# Side-chain substitutions in a minibinder against glutamyl-tRNA(Gln) synthetase

The starting design is an 85-residue minibinder that lays its second and third helices against a largely helical patch of an alphaproteobacterial glutamyl-tRNA(Gln) synthetase, or possibly a single domain of it. Structures and outcomes alike are computed rather than measured, each effect coming from a comparison of predicted interfaces.

Target sequence: MSHRLQELGIAAGEPFWLAVRGNLAKLAEVQAWWQVVSGPITPVITDAGFAASAAALLPAEPFDATTWKSWTQAVGAATGTKGKGLFMSLRQALTGLEHGPELAALLPLIGRDKALKRLAGEAA

Starting binder sequence: SLEARAKRRFYRYERRQVRRLRRLMRALGFSEEQVEGVVKNFERAAEENLEDLLDGDYESFEEFLRSVRQIPEQLERWARAKAAQ

A model of the two together, with the target as the first chain:
């Protein structure tokens, strides 16, 4: 993100940087978010059977703000997995990361096709 | 009260979905242990959704209904896929 500010030719003094510093943190979050949405990412799959069950439970499009919650509850119901382990496994499959943006907002943007490929271990 | 009526309607819906899920999974050849395990987990998820509704955690009643209605469909799809393996 600082590369883009330099491209705009902003030779910023300290007052300017202090004013935009908080917004730069938001820009870094947006960049990370965009990388997850657009892909490709390298999924982390620790249990292929769990990932296959999660794939079978992924609902049909369209996805919306309720999809992540209903999907994770269905995965928990089918597999008996609960809590942080369930969310962490799905996050690692969908993003390759242990932390990051809210999956409830990202899943509709990732879409069904990419999500299924990632649950299968494919870079997408 | 409105809350009591909503709970009764919700539990009636849940019981219908549980009966449907049991029939499907048994027809697909799942063991009784597998069926009852999935049913208990589904009932727990449904209870969590009802609690979230009563705590005001949904933007609207329509959002709650979408969230609740998706789960049985997802479980049925999974059960068919699992049985086909």
């Amino acid at each position: 993100m600082s590369h883009r500010l330099q491209e705009l030719g902003i030779a910023a003094g300290e007052p300017f940087w202090l004013a935009v510093r908080g917004n730069l943190a938001k820009l870094a979050e947006v960049q990370a978010w965009w990388q997850v949405v657009s892909g490709p990412i390298t999924p982390v799959i620790t249990d292929a059977g769990f990932a296959a069950s999660a794939a079978a439970l992924l609902p049909a499009e369209p996805f919306d703000a309720t999809t992540w919650k209903s999907w994770t509850q269905a995965v928990g119901a089918a597999t008996g997995t609960k809590g942080k382990g369930l969310f962490m496994s799905l996050r690692q499959a969908l993003t390759g990361l242990e932390h990051g943006p809210e999956l409830a907002a990202l899943l509709p943007l990732i879409g069904r096709d990419k999500a299924l490929k990632r649950l299968a271990g494919e870079a997408a | 009260s409105l809350e009591a009526r909503a709970k009764r309607r919700f539990y009636r819906y849940e019981r219908r979905q549980v009966r449907r899920l049991r029939r499907l999974m048994r027809a697909l050849g799942f063991s009784e242990e597998q069926v009852e395990g999935v049913v208990k987990n589904f009932e727990r998820a449904a209870e969590e959704n009802l609690e979230d509704l009563l705590d005001g955690d949904y933007e609207s009643f329509e959002e709650f209904l979408r969230s609740v209605r998706q789960i049985p469909e997802q479980l049925e799809r999974w059960a068919r896929a699992k049985a086909a393996q």

From helix 2, the binder's Asn41 hydrogen-bonds to the backbone of target Ala77, its Asn49 hydrogen-bonds to target Gln73, and its Asp52 pairs with target Lys69. Helix 3 runs from a salt bridge between binder Arg66 and target Asp64 to a nonpolar patch, where binder Leu75 and Trp78 together cover target Leu57, Ala74, Ala77 and Ala78. Each step makes substitutions in the template, the best binder so far, and is judged against it.

## Step 1: Asn49Arg, Arg66Asn and Ser67Asn

With Asn49Arg, Arg66Asn and Ser67Asn, the design ranks far lower. No reliable binding pose emerges, so the new contacts are unknown. In the template, Asn49 bonds to target Gln73 and Arg66 pairs with target Asp64, while Ser67 only grazes the surface. Disturbing those polar links may be costly, but no single substitution can be blamed.

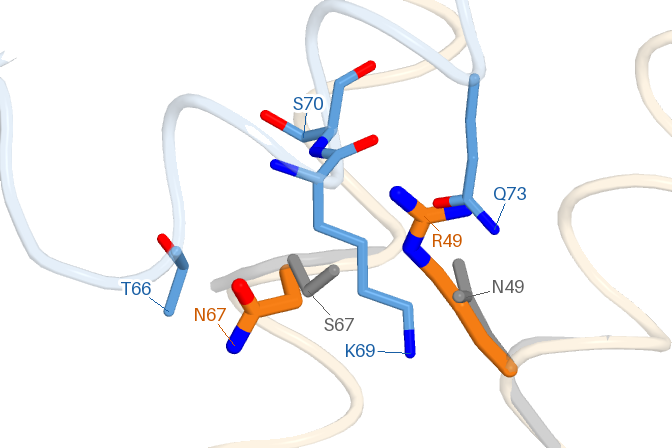
Asn49Arg and Ser67Asn overlaid on the template pose near target Thr66, Lys69, Ser70 and Gln73, with old side chains gray, new ones orange and target residues blue. Here and below, any dashes link polar atoms that lie close in one sampled model; the text follows the consensus of the predictions, so the two can differ.

## Step 2: Ser67Asn and Gln74Leu

Pairing Ser67Asn with Gln74Leu ranks far higher, and this variant becomes the template. On helix 3, Asn67 reaches further than serine, resting against target Lys69 and Ser70 and hydrogen-bonding to target Ser70 and Gln73. Leu74 gives up glutamine's bond to the backbone of target Leu57 but stays against target Leu57, Pro59 and Ala74. An amide plausibly suits the polar site and a leucine the nonpolar one, though their contributions cannot be separated.

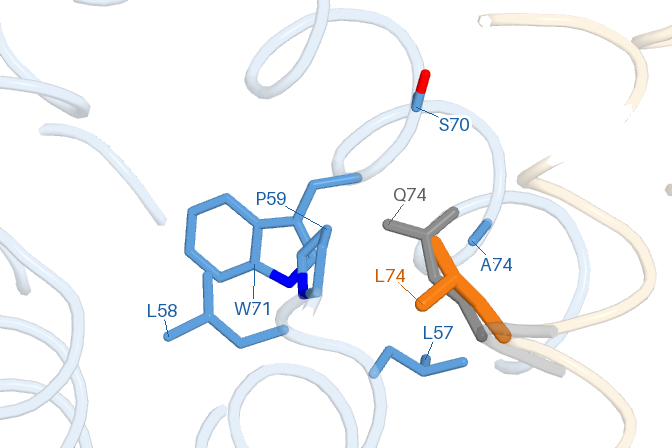
Gln74Leu beside target Leu57, Leu58, Pro59, Ser70, Trp71 and Ala74.

## Step 3: Phe42Tyr and Trp78Ile

Phe42Tyr and Trp78Ile together rank far lower, without a dependable pose. Phe42 in helix 2 only brushes target Ala77, whereas Trp78 spreads over target Ser53, Leu57 and Ala78. Isoleucine probably cannot cover as much surface, although the added tyrosine hydroxyl may also matter.

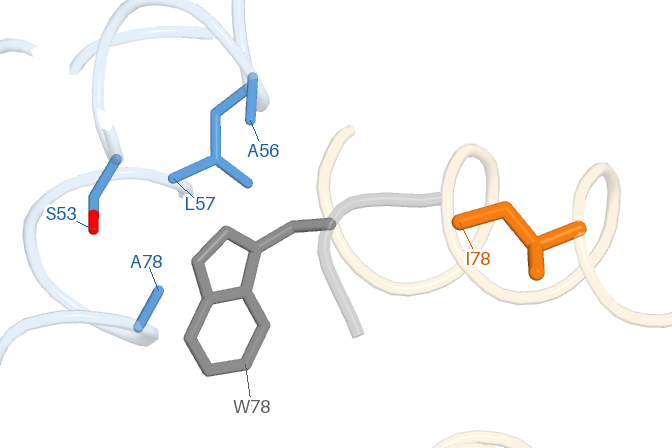
Trp78Ile overlaid on the template pose near target Ser53, Ala56, Leu57 and Ala78.

## Step 4: Leu75Trp

Leu75Trp alone ranks far lower, and the binder's placement becomes uncertain. Leu75 lies against target Ala74, Ala77 and Ala78. Alanines let a neighboring helix approach closely, so there is probably too little room for an indole ring.

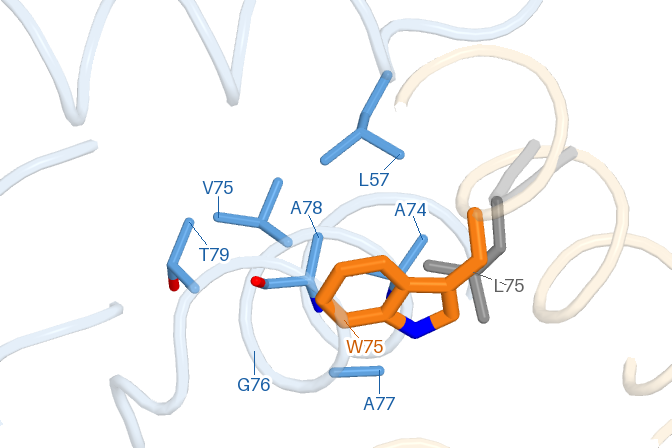
Leu75Trp overlaid on the template pose near target Leu57 and the stretch from Ala74 to Thr79.

## Step 5: Ala45Asn

The Ala45Asn variant also ranks far lower and finds no settled pose. Ala45, in helix 2, sits directly against target Gln73. Although asparagine could in principle bond to glutamine, the result suggests a gap better suited to a methyl group.

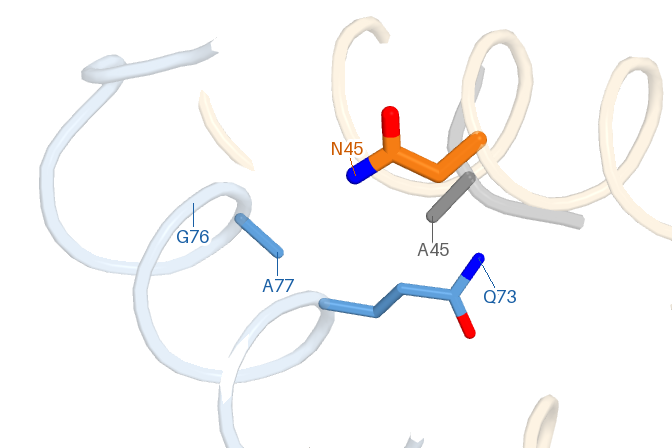
Ala45Asn overlaid on the template pose near target Gln73, Gly76 and Ala77.

## Step 6: Asn49Ala and Asn67Ser

Combining Asn49Ala with Asn67Ser leaves the design ranked far lower, with no trustworthy pose. Both asparagines hydrogen-bond to target Gln73, and Asn67 also engages target Ser70. Alanine has no polar side chain and serine previously fell short, so a weakened polar network is a reasonable inference.

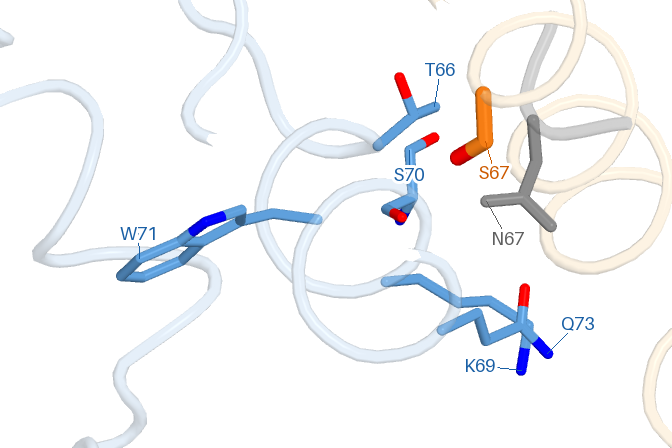
Asn67Ser overlaid on the template pose near target Thr66, Lys69, Ser70, Trp71 and Gln73.

## Step 7: Ile71Val

Ile71Val ranks higher and is carried forward. One carbon smaller, this helix 3 residue still meets target Ser70 and Gln73 but no longer target Ala74. Nearby, binder Leu74 exchanges target Leu57 for Ser70, and binder Asn67 loses its close packing with that serine. The smaller side chain may let the helix settle more comfortably, though the contacts alone do not explain the gain.

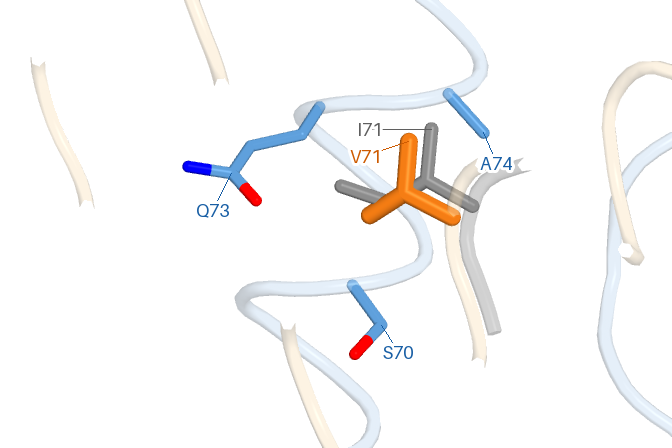
Ile71Val beside target Ser70, Gln73 and Ala74.

## Step 8: Tyr13Phe and Lys40Arg

Tyr13Phe with Lys40Arg ranks far lower, and no convincing pose is predicted. Neither Tyr13 in helix 1 nor Lys40 in helix 2 touches the target consistently, so contacts offer no explanation for the cost of these conservative substitutions.

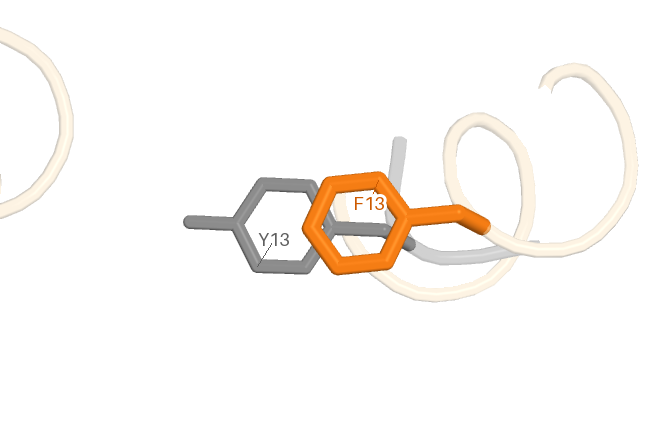
Tyr13Phe overlaid on the template pose, with no target residue close enough to draw.

## Step 9: Phe42Leu and Arg66Gln

The design carrying Phe42Leu and Arg66Gln ranks lower. Leu42, like phenylalanine, hardly reaches target Ala77. Neutral Gln66 loses the salt bridge to target Asp64 and merely skims target Thr66, while binder Leu74 regains target Leu57. The missing charge pair is the likeliest cause, although it is not tested alone.

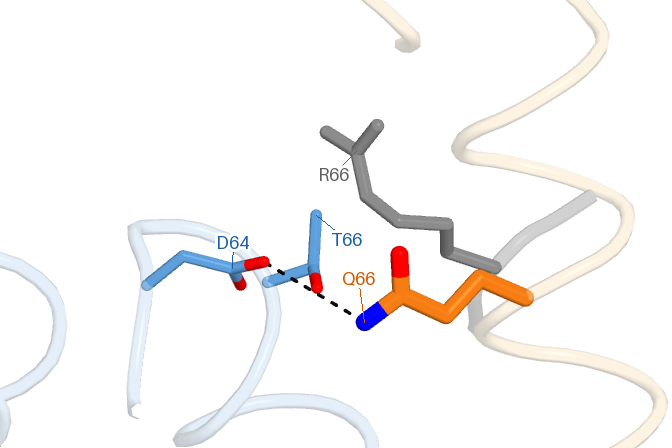
Arg66Gln beside target Asp64 and Thr66.

## Step 10: Glu3Arg, Glu51Arg and Glu59His

Together, Glu3Arg, Glu51Arg and Glu59His rank higher, giving a new template. These positions lie in helix 1, helix 2 and the following loop, and none makes steady target contact before or after. Replacing the glutamates makes the binder more positive, which might alter long-range electrostatics or its own fold, but no direct interaction accounts for the result.

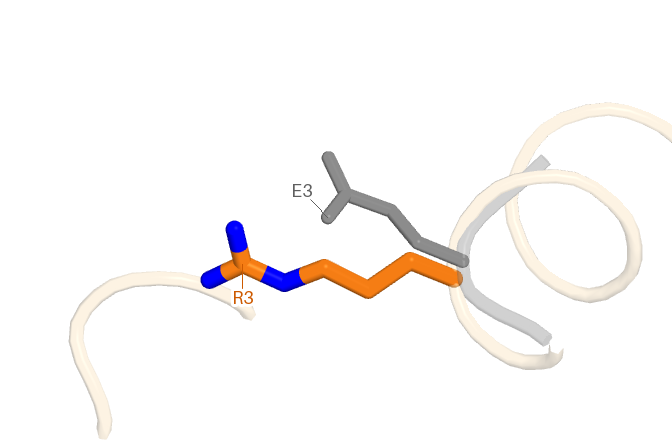
Glu3Arg, with no target residue close enough to draw.

## Step 11: Tyr13Phe, Lys40Arg and Pro72Lys

Introducing Tyr13Phe, Lys40Arg and Pro72Lys yields a design that ranks far lower. All remain without steady target contact, yet binder Tyr58 slips from target Lys69, binder Glu63 leaves target Thr66, and binder Arg66 loses its salt bridge to target Asp64. The effect appears indirect, perhaps a shift in the early part of helix 3.

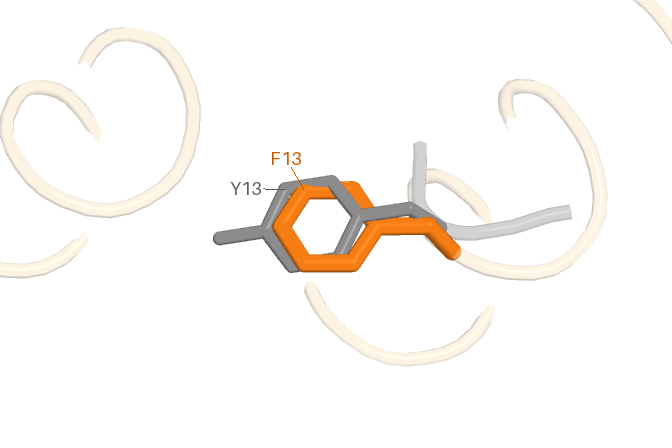
Tyr13Phe, with no target residue within drawing range.

## Step 12: Tyr13Phe, Leu53Tyr and Phe64Met

The combination of Tyr13Phe, Leu53Tyr and Phe64Met ranks far lower and cannot be placed reliably. The original residues, one in each helix, have no lasting contact with the target. Altered packing within the binder is possible, but the interface itself gives no clue.

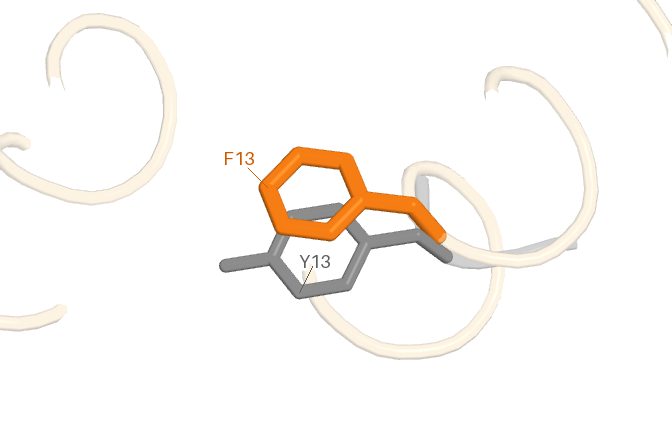
Tyr13Phe overlaid on the template pose, with no target residue nearby to draw.

## Step 13: Asn67Ser and Val71Leu

When Asn67Ser accompanies Val71Leu, the design ranks far lower and its pose is unresolved. In this template, Asn67 bonds to target Ser70 and Gln73, and Val71 rests on that same serine. Serine may forfeit those bonds while leucine crowds the site, and either could be responsible.

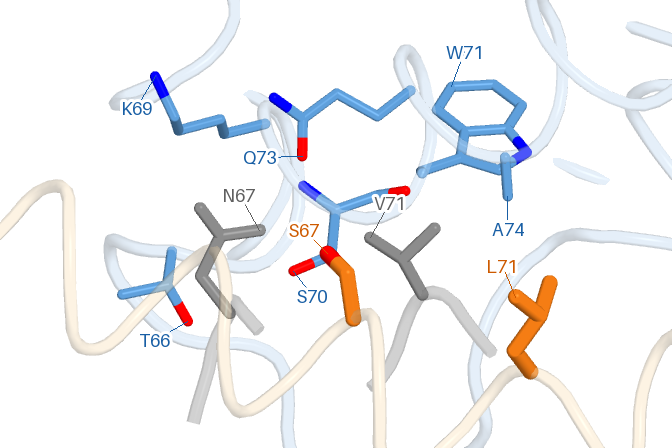
Val71Leu and Asn67Ser overlaid on the template pose near target Thr66, Lys69, Ser70, Trp71, Gln73 and Ala74.

## Step 14: Glu63Asp, Leu75Lys and Arg77Asn

Glu63Asp, Leu75Lys and Arg77Asn jointly rank far lower, with no credible pose. Glu63 lies against target Thr66, and Arg77 bonds to the backbone of target Leu58 despite the like charge of target Arg112 nearby. Shorter replacements may miss these partners, while Lys75 would bring a charge onto the alanine patch that leucine covers.

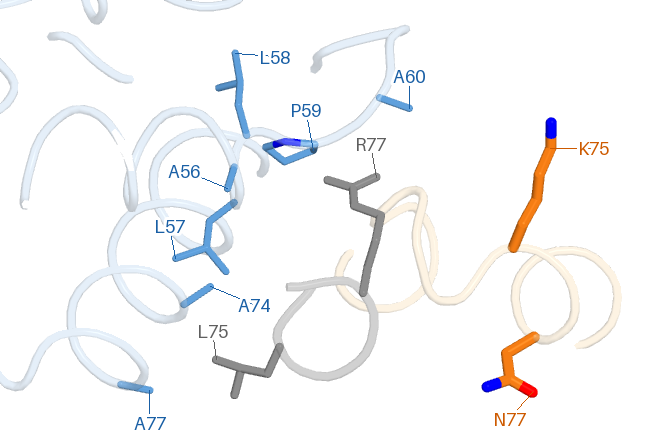
Leu75Lys and Arg77Asn overlaid on the template pose near target Ala56 through Ala60, Ala74 and Ala77.

## Step 15: Phe64Met

On its own, Phe64Met ranks far lower and lacks a well-defined pose. It could therefore suffice to explain step 12. Since Phe64 has no steady target contact, its ring may instead brace helix 3 within the binder.

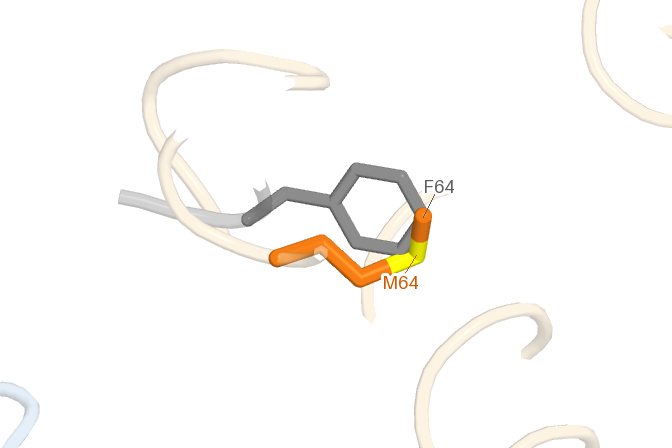
Phe64Met overlaid on the template pose, with no target residue close enough to draw.

## Step 16: Arg66Phe and Gln70Met

A far lower rank follows Arg66Phe and Gln70Met, again without a secure pose. Arg66 pairs with target Asp64, while Gln70 touches target Pro59 and hydrogen-bonds to target Ser70. The nonpolar replacements can supply neither the charge nor a comparable hydrogen bond, which probably matters on this polar surface.

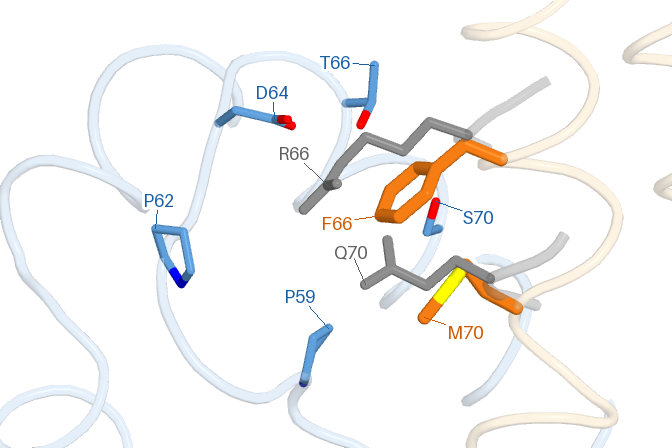
Arg66Phe and Gln70Met overlaid on the template pose near target Pro59, Pro62, Asp64, Thr66 and Ser70.

## Step 17: Pro72Lys

Pro72Lys by itself ranks far lower. Neither residue steadily touches the target, but binder Asn67 loses its contact with target Lys69 and its bond to target Ser70, and binder Gln70 parts from target Pro59. Proline may shape helix 3 so that these neighbors meet their partners, an inference consistent with step 11.

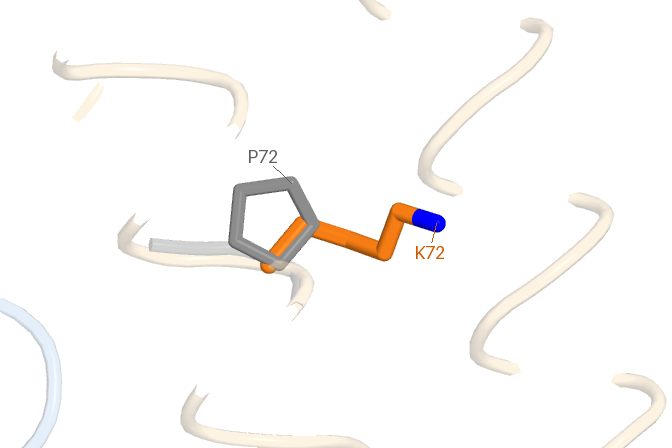
Pro72Lys, with no target residue close enough to draw.

## The final design and what the target favors

The best design is the template from step 10, carrying Glu3Arg, Glu51Arg, Glu59His, Ser67Asn, Ile71Val and Gln74Leu. It ranks far higher than the start, and its interface is predicted with confidence.

Final binder sequence: SLRARAKRRFYRYERRQVRRLRRLMRALGFSEEQVEGVVKNFERAAEENLRDLLDGDYHSFEEFLRNVRQVPELLERWARAKAAQ

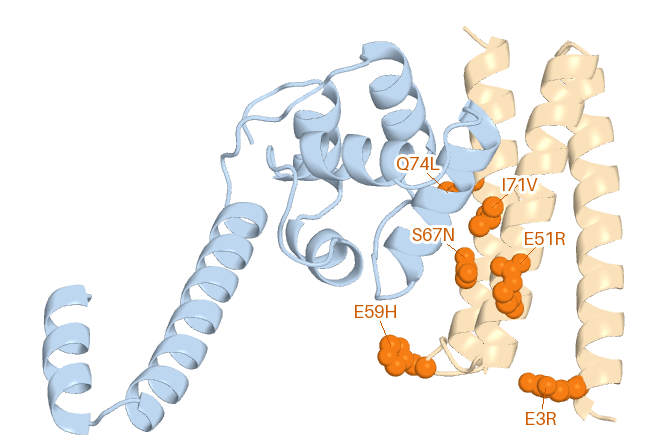
The final complex, with the target pale blue, the binder pale orange and side chains that differ from the start as orange spheres.

The predictions favor a binder that matches a polar region and an adjoining nonpolar one. In the first, they favor binder Arg66 opposite target Asp64, and amides at binder positions 49, 67 and 70 to bond with target Ser70 and Gln73. In the second, they favor binder Leu74, Leu75 and Trp78 over target Leu57, Pro59 and the alanines. Most of these preferences rest on combined substitutions, and the contacts of binder Asn41 and Asp52 persist but go untested.

Single substitutions give firmer evidence about size: the predictions prefer alanine to asparagine at binder position 45, valine to isoleucine at 71, and leucine to tryptophan at 75. They argue against adding bulk at these close approaches or removing the polar links. They also favor keeping binder Phe64 and Pro72, which appear to support the interface without steadily touching the target.